The target is a thioesterase family protein: METFTCTVPVRFSDLDAAGVVNNAVYATYLEEARVAFAREVVGIDGHDEFPFFVVSLDLEYHAPIRELADVTVAVTVQHVGETSFTLAYELTVDDHLVAEAETVQVAVDFETGEKRPVPEEWRARLG

The starting binder is a nanobody, numbered sequentially along its chain: EVQLVESGGGVVQPGGSLRLSCVASRIVPSLPLIAWYRQTPGNQRDWLATISLNSGTIYADSVKGRFTVSRDNAKNTVYLQMNSLRPEDTALYYCRDILNDYWGQGTLVTVSS

Computed backbone of the complex, before any changes:
Amino acid sequence: METFTCTVPVRFSDLDAAGVVNNAVYATYLEEARVAFAREVVGIDGHDEFPFFVVSLDLEYHAPIRELADVTVAVTVQHVGETSFTLAYELTVDDHLVAEAETVQVAVDFETGEKRPVPEEWRARLG
Amino acid sequence: EVQLVESGGGVVQPGGSLRLSCVASRIVPSLPLIAWYRQTPGNQRDWLATISLNSGTIYADSVKGRFTVSRDNAKNTVYLQMNSLRPEDTALYYCRDILNDYWGQGTLVTVSS
């Protein structure tokens, strides 16, 4: 599986009163990386729909982020199922691992609300 | 075994509002992908709305603007807020776990003049 890498900036508003990134904000970094992955790996532009809902998030924190820096997110496709796919994430700051995560996305037909097979254009690009 | 349980149904006048709730019958880690449906006798269930774990939502055109689906993760509960109710909204309302294909038994909403 090929690894996609992007950077996500830490914003001043991400830091809590103790001067560290709030744990809840890490999920936002994953979302930004997922959007970048869709754009660059699948070829979905900013106006196309992302026909998936996130149904699982597992996040493991390794180190705090205490500064306004860029978070490097390495994204790998772990598994492509019939109606879902799994992404694995490694988050680093200055080459130090700060978090690891997995998300599961389920394809949904946005006209019927029903679960559906992973769209063919996605399946072709996810591997 | 896990079942879904709807509540909040009842009798309301036209123009009124109700909030339905959907919970699991036992403690579960989450309700990751929940949809609401309604059904009148002799008809297929009509999809209304779907909400994901991270609060992504989609709505059927028939209820867009009047119904809002939401969730409270602390209570592991999904809600359907129904506003501007009409007699044609009278139905048995179900929630469904899309991932596991679990249904509740439904809660009756009656809108009568």
């Amino acid at each position: 599986m090929e690894t996609f890498t992007c950077t996500v900036p830490v914003r001043f508003s991400d830091l809590d009163a103790a001067g560290v990134v709030n744990n809840a904000v890490y999920a936002t970094y994953l979302e930004e990386a997922r959007v970048a992955f869709a754009r660059e790996v699948v070829g979905i532009d900013g106006h196309d729909e992302f026909p998936f809902f996130v149904v699982s998030l597992d996040l493991e924190y390794h180190a705090p982020i205490r500064e306004l820096a860029d978070v490097t997110v390495a994204v790998t496709v772990q598994h492509v199922g019939e109606t879902s796919f799994t992404l694995a994430y490694e988050l680093t700051v200055d080459d130090h691992l700060v978090a690891e995560a997995e998300t599961v996305q389920v394809a949904v037909d946005f006209e019927t609300g029903e679960k559906r097979p992973v769209p063919e254009e996605w399946r072709a690009r996810l591997g | 075994e896990v079942q879904l349980v709807e509540s909040g149904g009842g009798v309301v006048q036209p123009g009124g509002s109700l909030r339905l709730s959907c919970v699991a019958s036992r403690i579960v880690p989450s309700l990751p992908l929940i949809a609401w449906y309604r059904q009148t006798p002799g008809n297929q269930r009509d999809w209304l709305a779907t909400i994901s774990l991270n609060s992504g939502t989609i709505y059927a055109d028939s209820v867009k603007g009047r119904f809002t689906v939401s969730r409270d993760n602390a209570k592991n509960t999904v809600y359907l807020q129904m506003n501007s109710l009409r007699p044609e909204d009278t139905a048995l309302y179900y929630c469904r776990d899309i991932l596991n294909d679990y249904w509740g038994q439904g809660t009756l909403v009656t809108v009568s003049s």

All structures and binding effects described here are computed predictions, not measurements.

When you swap Pro32 to Arg and Ser52 to His in the binder, predicted affinity for the target falls sharply. In the starting design, which serves as the baseline, Pro32 in CDR1 rests on target Val55 and Ser52 in CDR2 rests on target Phe53. The variant has no reliably modelled binding position. Larger polar side chains may fit poorly against these hydrophobic strand residues, though either swap could be responsible.

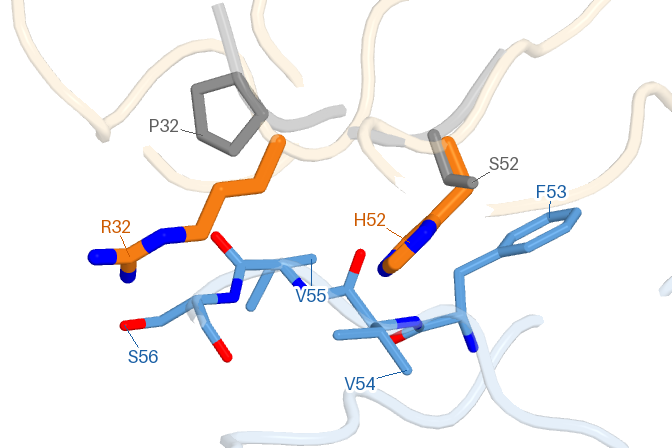
Pro32 to Arg and Ser52 to His, laid onto the earlier pose near target Phe53, Val54 and Val55, with old side chains gray, new ones orange and target residues blue. The close-ups each come from a single predicted structure, whose polar contacts are dashed; a bond that most other predictions lack is treated as absent in the text.

The predicted affinity of the Asn54 to Tyr variant, set against the baseline, comes out even. In CDR2, Asn54 touches only target Val54, while the tyrosine extends along the strand from Val54 to Leu57. Binder Ser52 and Ser55 gain hydrogen bonds to the target Val54 backbone, but binder Leu53 loses its packing on target Val55 and Ser56. Gains and losses may cancel, and Asn54 stays.

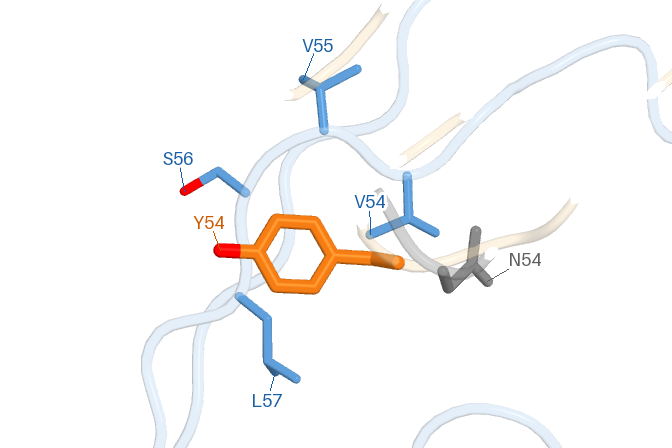
Asn54 to Tyr beside target Val54, Val55, Ser56 and Leu57.

If Ser52 to Phe and Thr57 to Phe are introduced into the binder, binding is expected to weaken greatly. Both CDR2 residues lie by target Phe53, with Ser52 against it and Thr57 just grazing it. The variant cannot be placed with confidence, perhaps because there is too little room for the added rings.

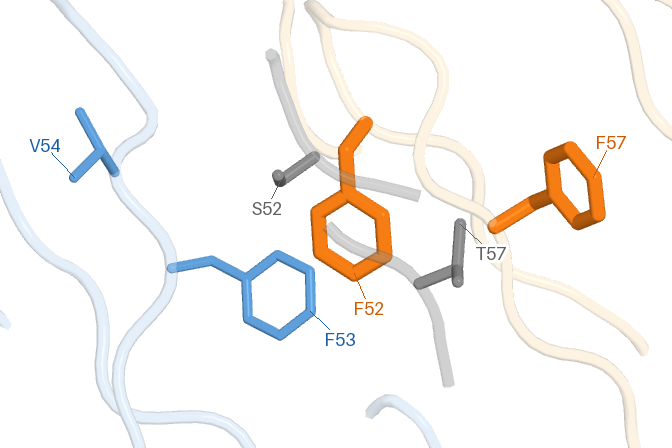
Ser52 to Phe and Thr57 to Phe near target Phe53 and Val54.

When you swap Leu33 to Val and Leu53 to Phe, modelled affinity drops steeply. In CDR1, Val33 still meets target Phe53 and Val55, as the leucine does. The binder's new phenylalanine in CDR2 keeps the contacts with target Val55 and Ser56 and adds Val54. These contacts do not explain the loss.

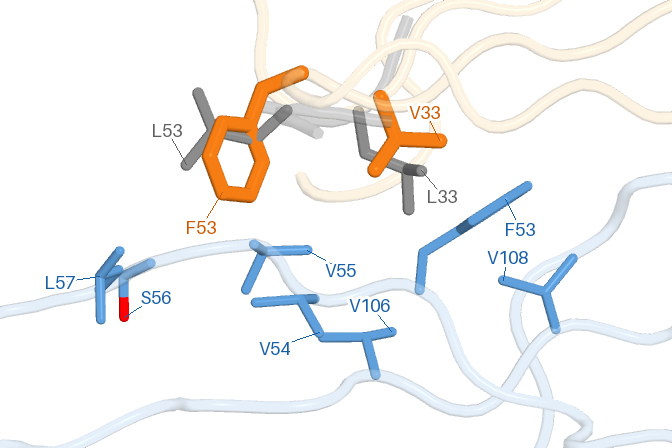
Leu33 to Val and Leu53 to Phe with target Phe53 through Leu57, Val106 and Val108.

The computed affinity of the Leu33 to Arg and Ile98 to Arg variant comes out far behind the baseline. Binder Leu33 covers target Phe53 and Val55, and Ile98 in CDR3 lies against target Lys115. With the arginines, no dependable complex emerges. Burying a charge on a hydrophobic patch and placing a positive charge beside a lysine are both plausible costs.

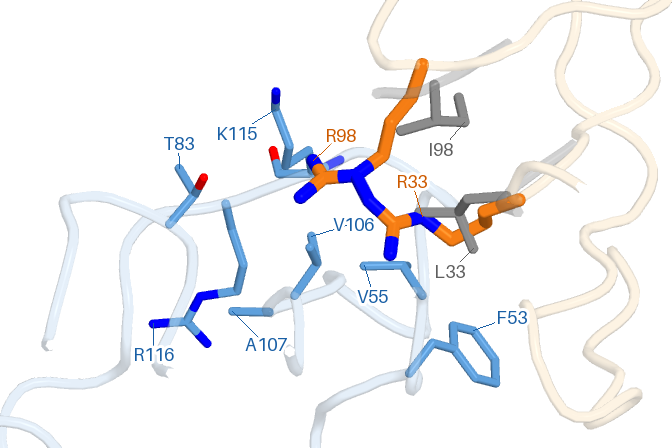
Leu33 to Arg and Ile98 to Arg, laid onto the earlier pose near target Phe53, Val55, Val106 and Lys115.

If Leu33 to Ile and Leu53 to Pro are introduced, binding is predicted to stay about the same. Ile33 keeps target Phe53 and Val55 and also reaches Val106. Pro53 keeps target Val55 but gives up Ser56, and binder Pro32 comes away from Val55. Hydrophobic packing seems to be redistributed with no net gain, and the starting design remains the baseline.

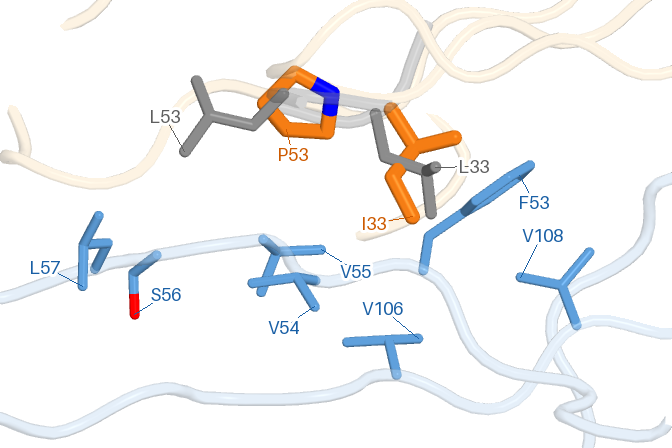
Leu33 to Ile and Leu53 to Pro with target Phe53, Val55, Ser56 and Val106.

When you swap Asn54 to Leu, predicted affinity rises. Old and new side chains both lie against target Val54, so the gain probably comes from the character of the contact. Leucine gives valine a nonpolar partner, with no amide to strip of water. Tyrosine's even result here suggests that an aliphatic side chain suits the spot better than a broad ring. Leu54 joins the baseline.

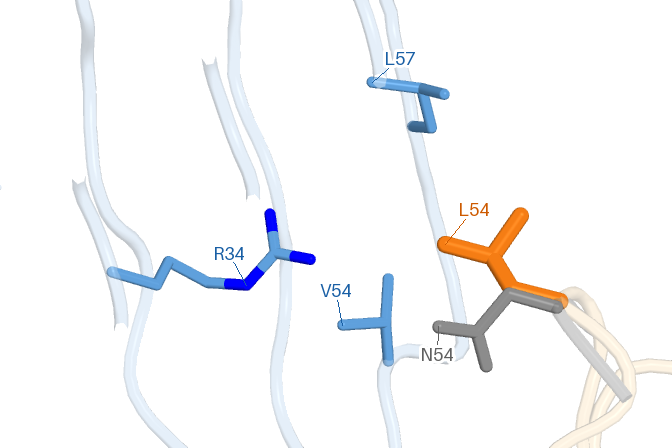
Asn54 to Leu near target Arg34, Val54 and Leu57.

The modelled affinity of the Ser52 to Asn and Arg96 to Lys variant, set against this baseline, comes out ahead. Asn52 stays on target Phe53 and adds a hydrogen bond to the backbone of target Val54, showing how a polar side chain can find a partner along a hydrophobic strand. In CDR3, Lys96 preserves the arginine's salt bridge with target Glu114. Elsewhere, binder Tyr37 gains a hydrogen bond to the target Thr112 backbone, binder Trp47 trades target Glu111 for Phe110, and binder Thr50 meets target Phe53. The credit cannot be divided, and both swaps are carried forward.

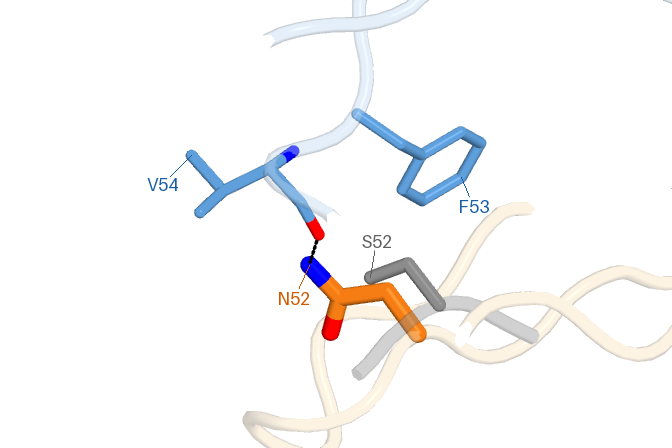
Ser52 to Asn beside target Phe53 and Val54.

If Asn52 to Ile and Lys96 to His are introduced, binding is expected to become much weaker. The variant settles into no trustworthy arrangement on the target. Isoleucine's side chain cannot hydrogen bond to the target Val54 backbone, and histidine, shorter than lysine and mostly neutral, is a poorer partner for target Glu114. Either could account for the drop.

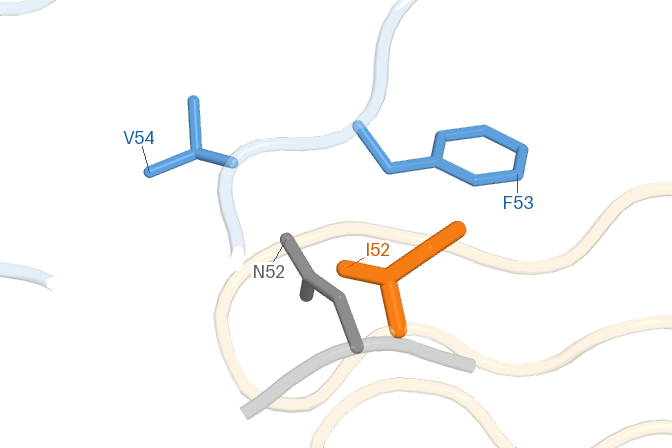
Asn52 to Ile beside target Phe53 and Val54.

When you swap Pro32 to Phe and Leu53 to Val, computed affinity falls a long way. Despite its size, Phe32 only brushes target Val55, where proline sits snugly. Binder Leu53 spans target Val54, Val55 and Ser56, whereas the shorter valine reaches only Val55. Thinner coverage of this strand is a likely cause.

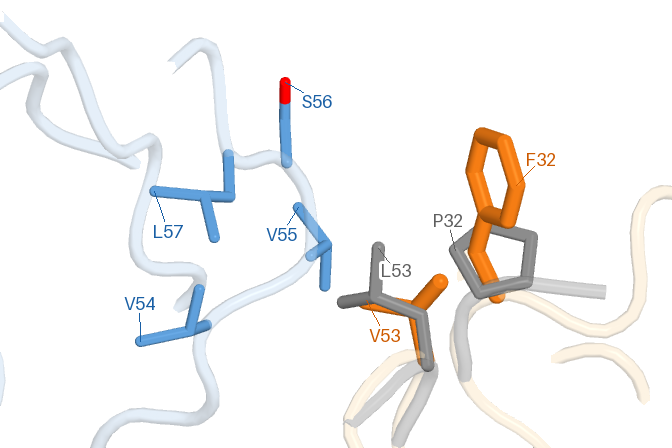
Pro32 to Phe and Leu53 to Val along target Val54 through Leu57.

The predicted affinity of the Ile98 to Tyr variant comes out far behind the baseline. In that baseline, Ile98 only skims the target loop from Gly113 to Lys115. Tyr98 presses on Gly113, hydrogen bonds to its backbone, and makes a backbone hydrogen bond to Lys115. Although binder Leu33 picks up target Val106, binder Tyr37 loses its bond to target Thr112, Trp47 leaves target Phe110, and Leu99 leaves target Val106. The local gains seem to come at the expense of the surrounding fit.

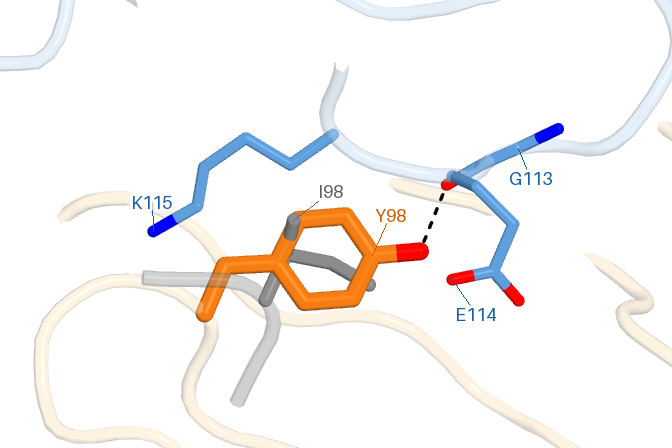
Ile98 to Tyr beside target Gly113, Glu114 and Lys115.

If Pro32 to Asn and Asn52 to Ala are introduced, binding is predicted to weaken severely. Asn32 exchanges proline's packing on target Val55 for a hydrogen bond to that residue's backbone. Ala52 still touches target Phe53 but lacks the bond to target Val54, which also loses contact with binder Leu53. The new hydrogen bond apparently does not repay these losses.

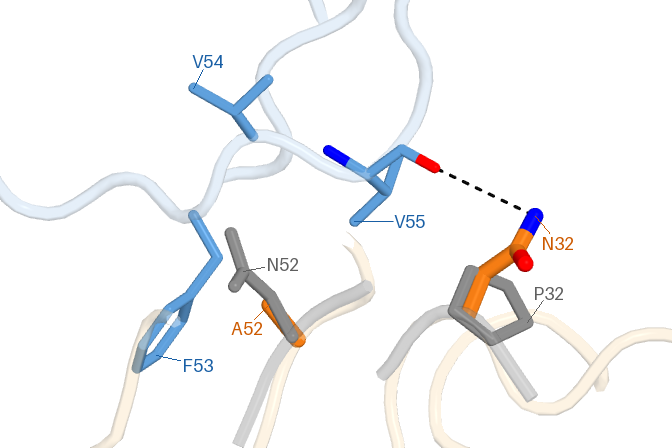
Pro32 to Asn and Asn52 to Ala with target Phe53, Val54 and Val55.

When you swap Leu54 to Asp and Lys96 to Arg, modelled affinity falls. Binder Leu54 lies on target Val54 and Leu57 in the baseline, while aspartate finds no lasting contact, consistent with a charge being ill suited to that nonpolar surface. Arg96 keeps the salt bridge with target Glu114, but binder Tyr37 loses its bond to target Thr112 and Trp47 shifts from target Phe110 back to Glu111. Both swaps may contribute.

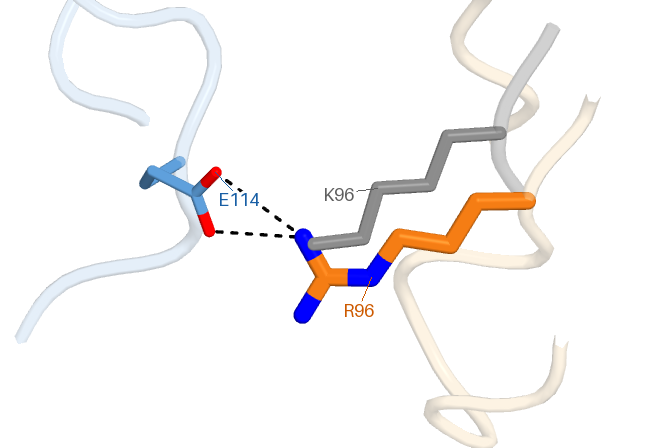
Lys96 to Arg beside target Glu114.

The computed affinity of the Ile98 to Leu variant, set against the baseline, comes out behind. Where isoleucine makes only glancing contact, Leu98 forms a backbone hydrogen bond to target Lys115. Binder Tyr37, however, loses its bond to the target Thr112 backbone, as it does with Tyr98. The shape of this side chain may influence how the target loop sits against the framework.

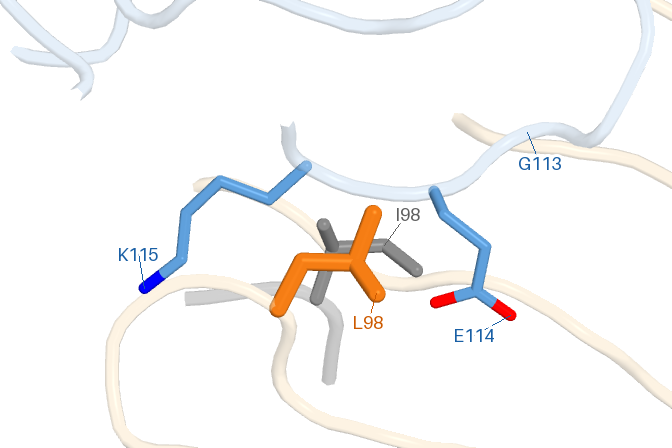
Ile98 to Leu beside target Gly113, Glu114 and Lys115.

If Gly56 to Ala and Ile58 to Lys are introduced into CDR2, binding is expected to improve. Gly56 hardly reaches target Phe53, while alanine, with its added methyl group, packs against it. Lys58 retains isoleucine's contacts with target Phe53 and Phe110 and adds a salt bridge with target Glu49. Lysine plausibly suits this spot because its hydrocarbon stem can lie along the rings while its charged tip reaches the acid. Neither swap is tested alone, and both enter the baseline.

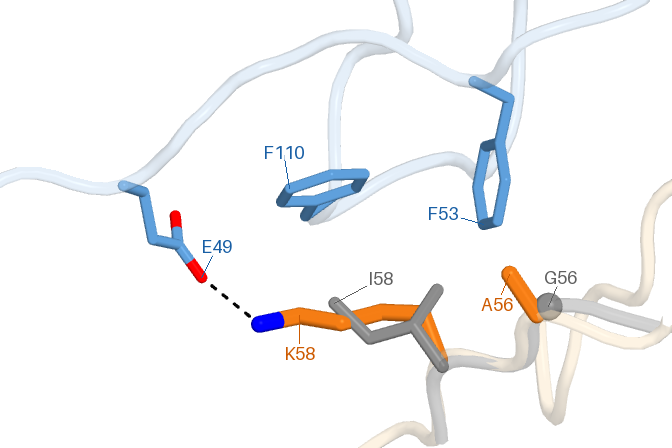
Gly56 to Ala and Ile58 to Lys with target Glu49, Phe53 and Phe110.

When you swap Leu33 to Tyr and Asn52 to Pro, predicted affinity drops heavily, and the binder's placement becomes uncertain. Tyrosine may be too bulky for leucine's place on target Phe53 and Val55. Proline lacks the amide that can bond to the target Val54 backbone, and it may also distort CDR2.

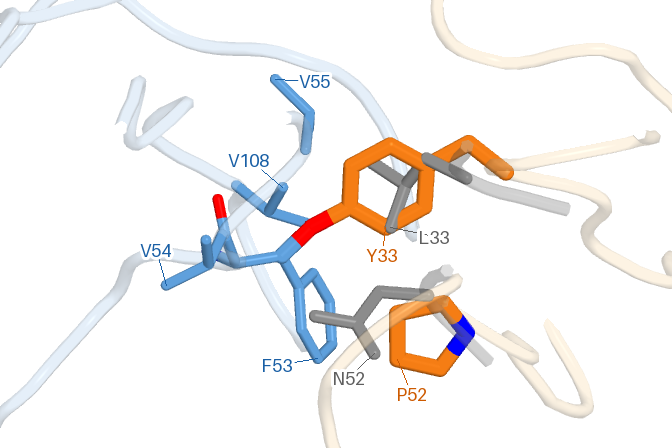
Leu33 to Tyr and Asn52 to Pro near target Phe53, Val54, Val55 and Val108.

The modelled affinity of the Leu33 to Tyr and Ile98 to Phe variant comes out far behind the baseline. There is no convincing bound structure from which to read new contacts. A ring in place of Leu33 may crowd target Phe53 and Val55, while Phe98 may disturb the fit around target Gly113 to Lys115, as Tyr98 appears to.

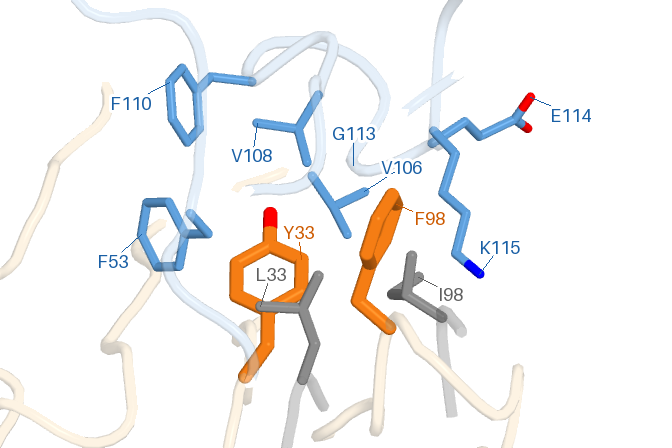
Leu33 to Tyr and Ile98 to Phe near target Phe53, Val106, Phe110 and Gly113 through Lys115.

If Lys96 to Ile and Ile98 to Lys are introduced, binding is predicted to weaken. Ile96 has no stable contact with the target, and the salt bridge with target Glu114 passes to binder Lys98 and Arg45. Meanwhile, binder Leu99 loses both its packing on target Val106 and its backbone hydrogen bond to target Lys115. Pairing the same acid from other positions seems to cost neighboring contacts, and the baseline stands.

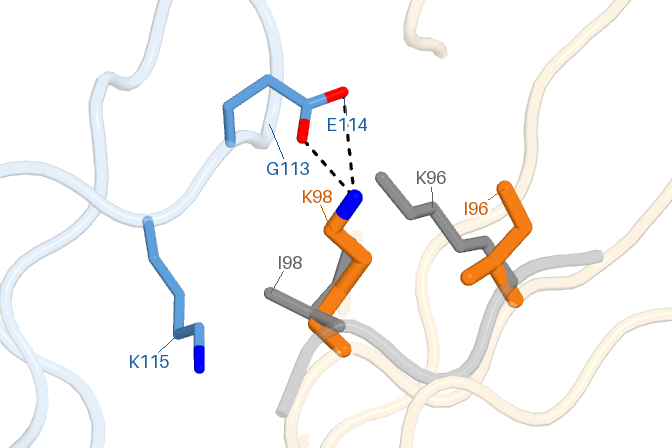
Lys96 to Ile and Ile98 to Lys beside target Gly113, Glu114 and Lys115.

The best design carries Ser52 to Asn, Asn54 to Leu, Gly56 to Ala, Ile58 to Lys and Arg96 to Lys. It is predicted to bind far better than the starting nanobody, and its interface is modelled with confidence.

Its sequence is: EVQLVESGGGVVQPGGSLRLSCVASRIVPSLPLIAWYRQTPGNQRDWLATINLLSATKYADSVKGRFTVSRDNAKNTVYLQMNSLRPEDTALYYCKDILNDYWGQGTLVTVSS

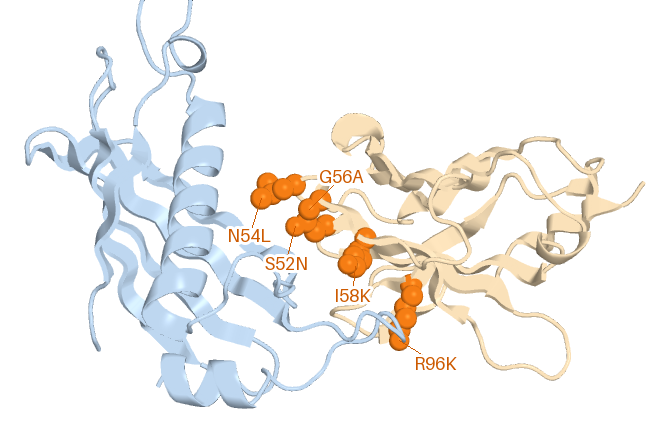
The whole final complex, with the target pale blue, the binder pale orange and the side chains that differ from the start as orange spheres.

The predictions favor a binder that covers the target's hydrophobic strands with closely fitting aliphatic side chains. Binder Pro32, Leu33, Leu53 and Leu99 gather around target Val55, with Leu99 also reaching target Val106, while binder Leu33, Thr50 and Ala56 line target Phe53. Binder Leu54, on target Val54 and Leu57, is the only gain traced to a single swap.

Polar residues are favored where they have a specific partner. Binder Asn52 offers a small amide to the target Val54 backbone, Lys58 lies on target Phe53 and Phe110 while pairing with Glu49, and Lys96 supplies a positive charge for target Glu114. Framework Tyr37 and Trp47 hold the target loop from Phe110 to Glu114.

The predictions argue against replacing binder Ile98, even though it scarcely touches the target. On the less certain evidence of paired swaps, they also disfavor charged or aromatic residues at binder position 33, rings or nonpolar side chains at 52, an acid at 54, and the loss of Pro32 or of the charge at 96. Above all, they favor new contacts that leave the surrounding fit intact.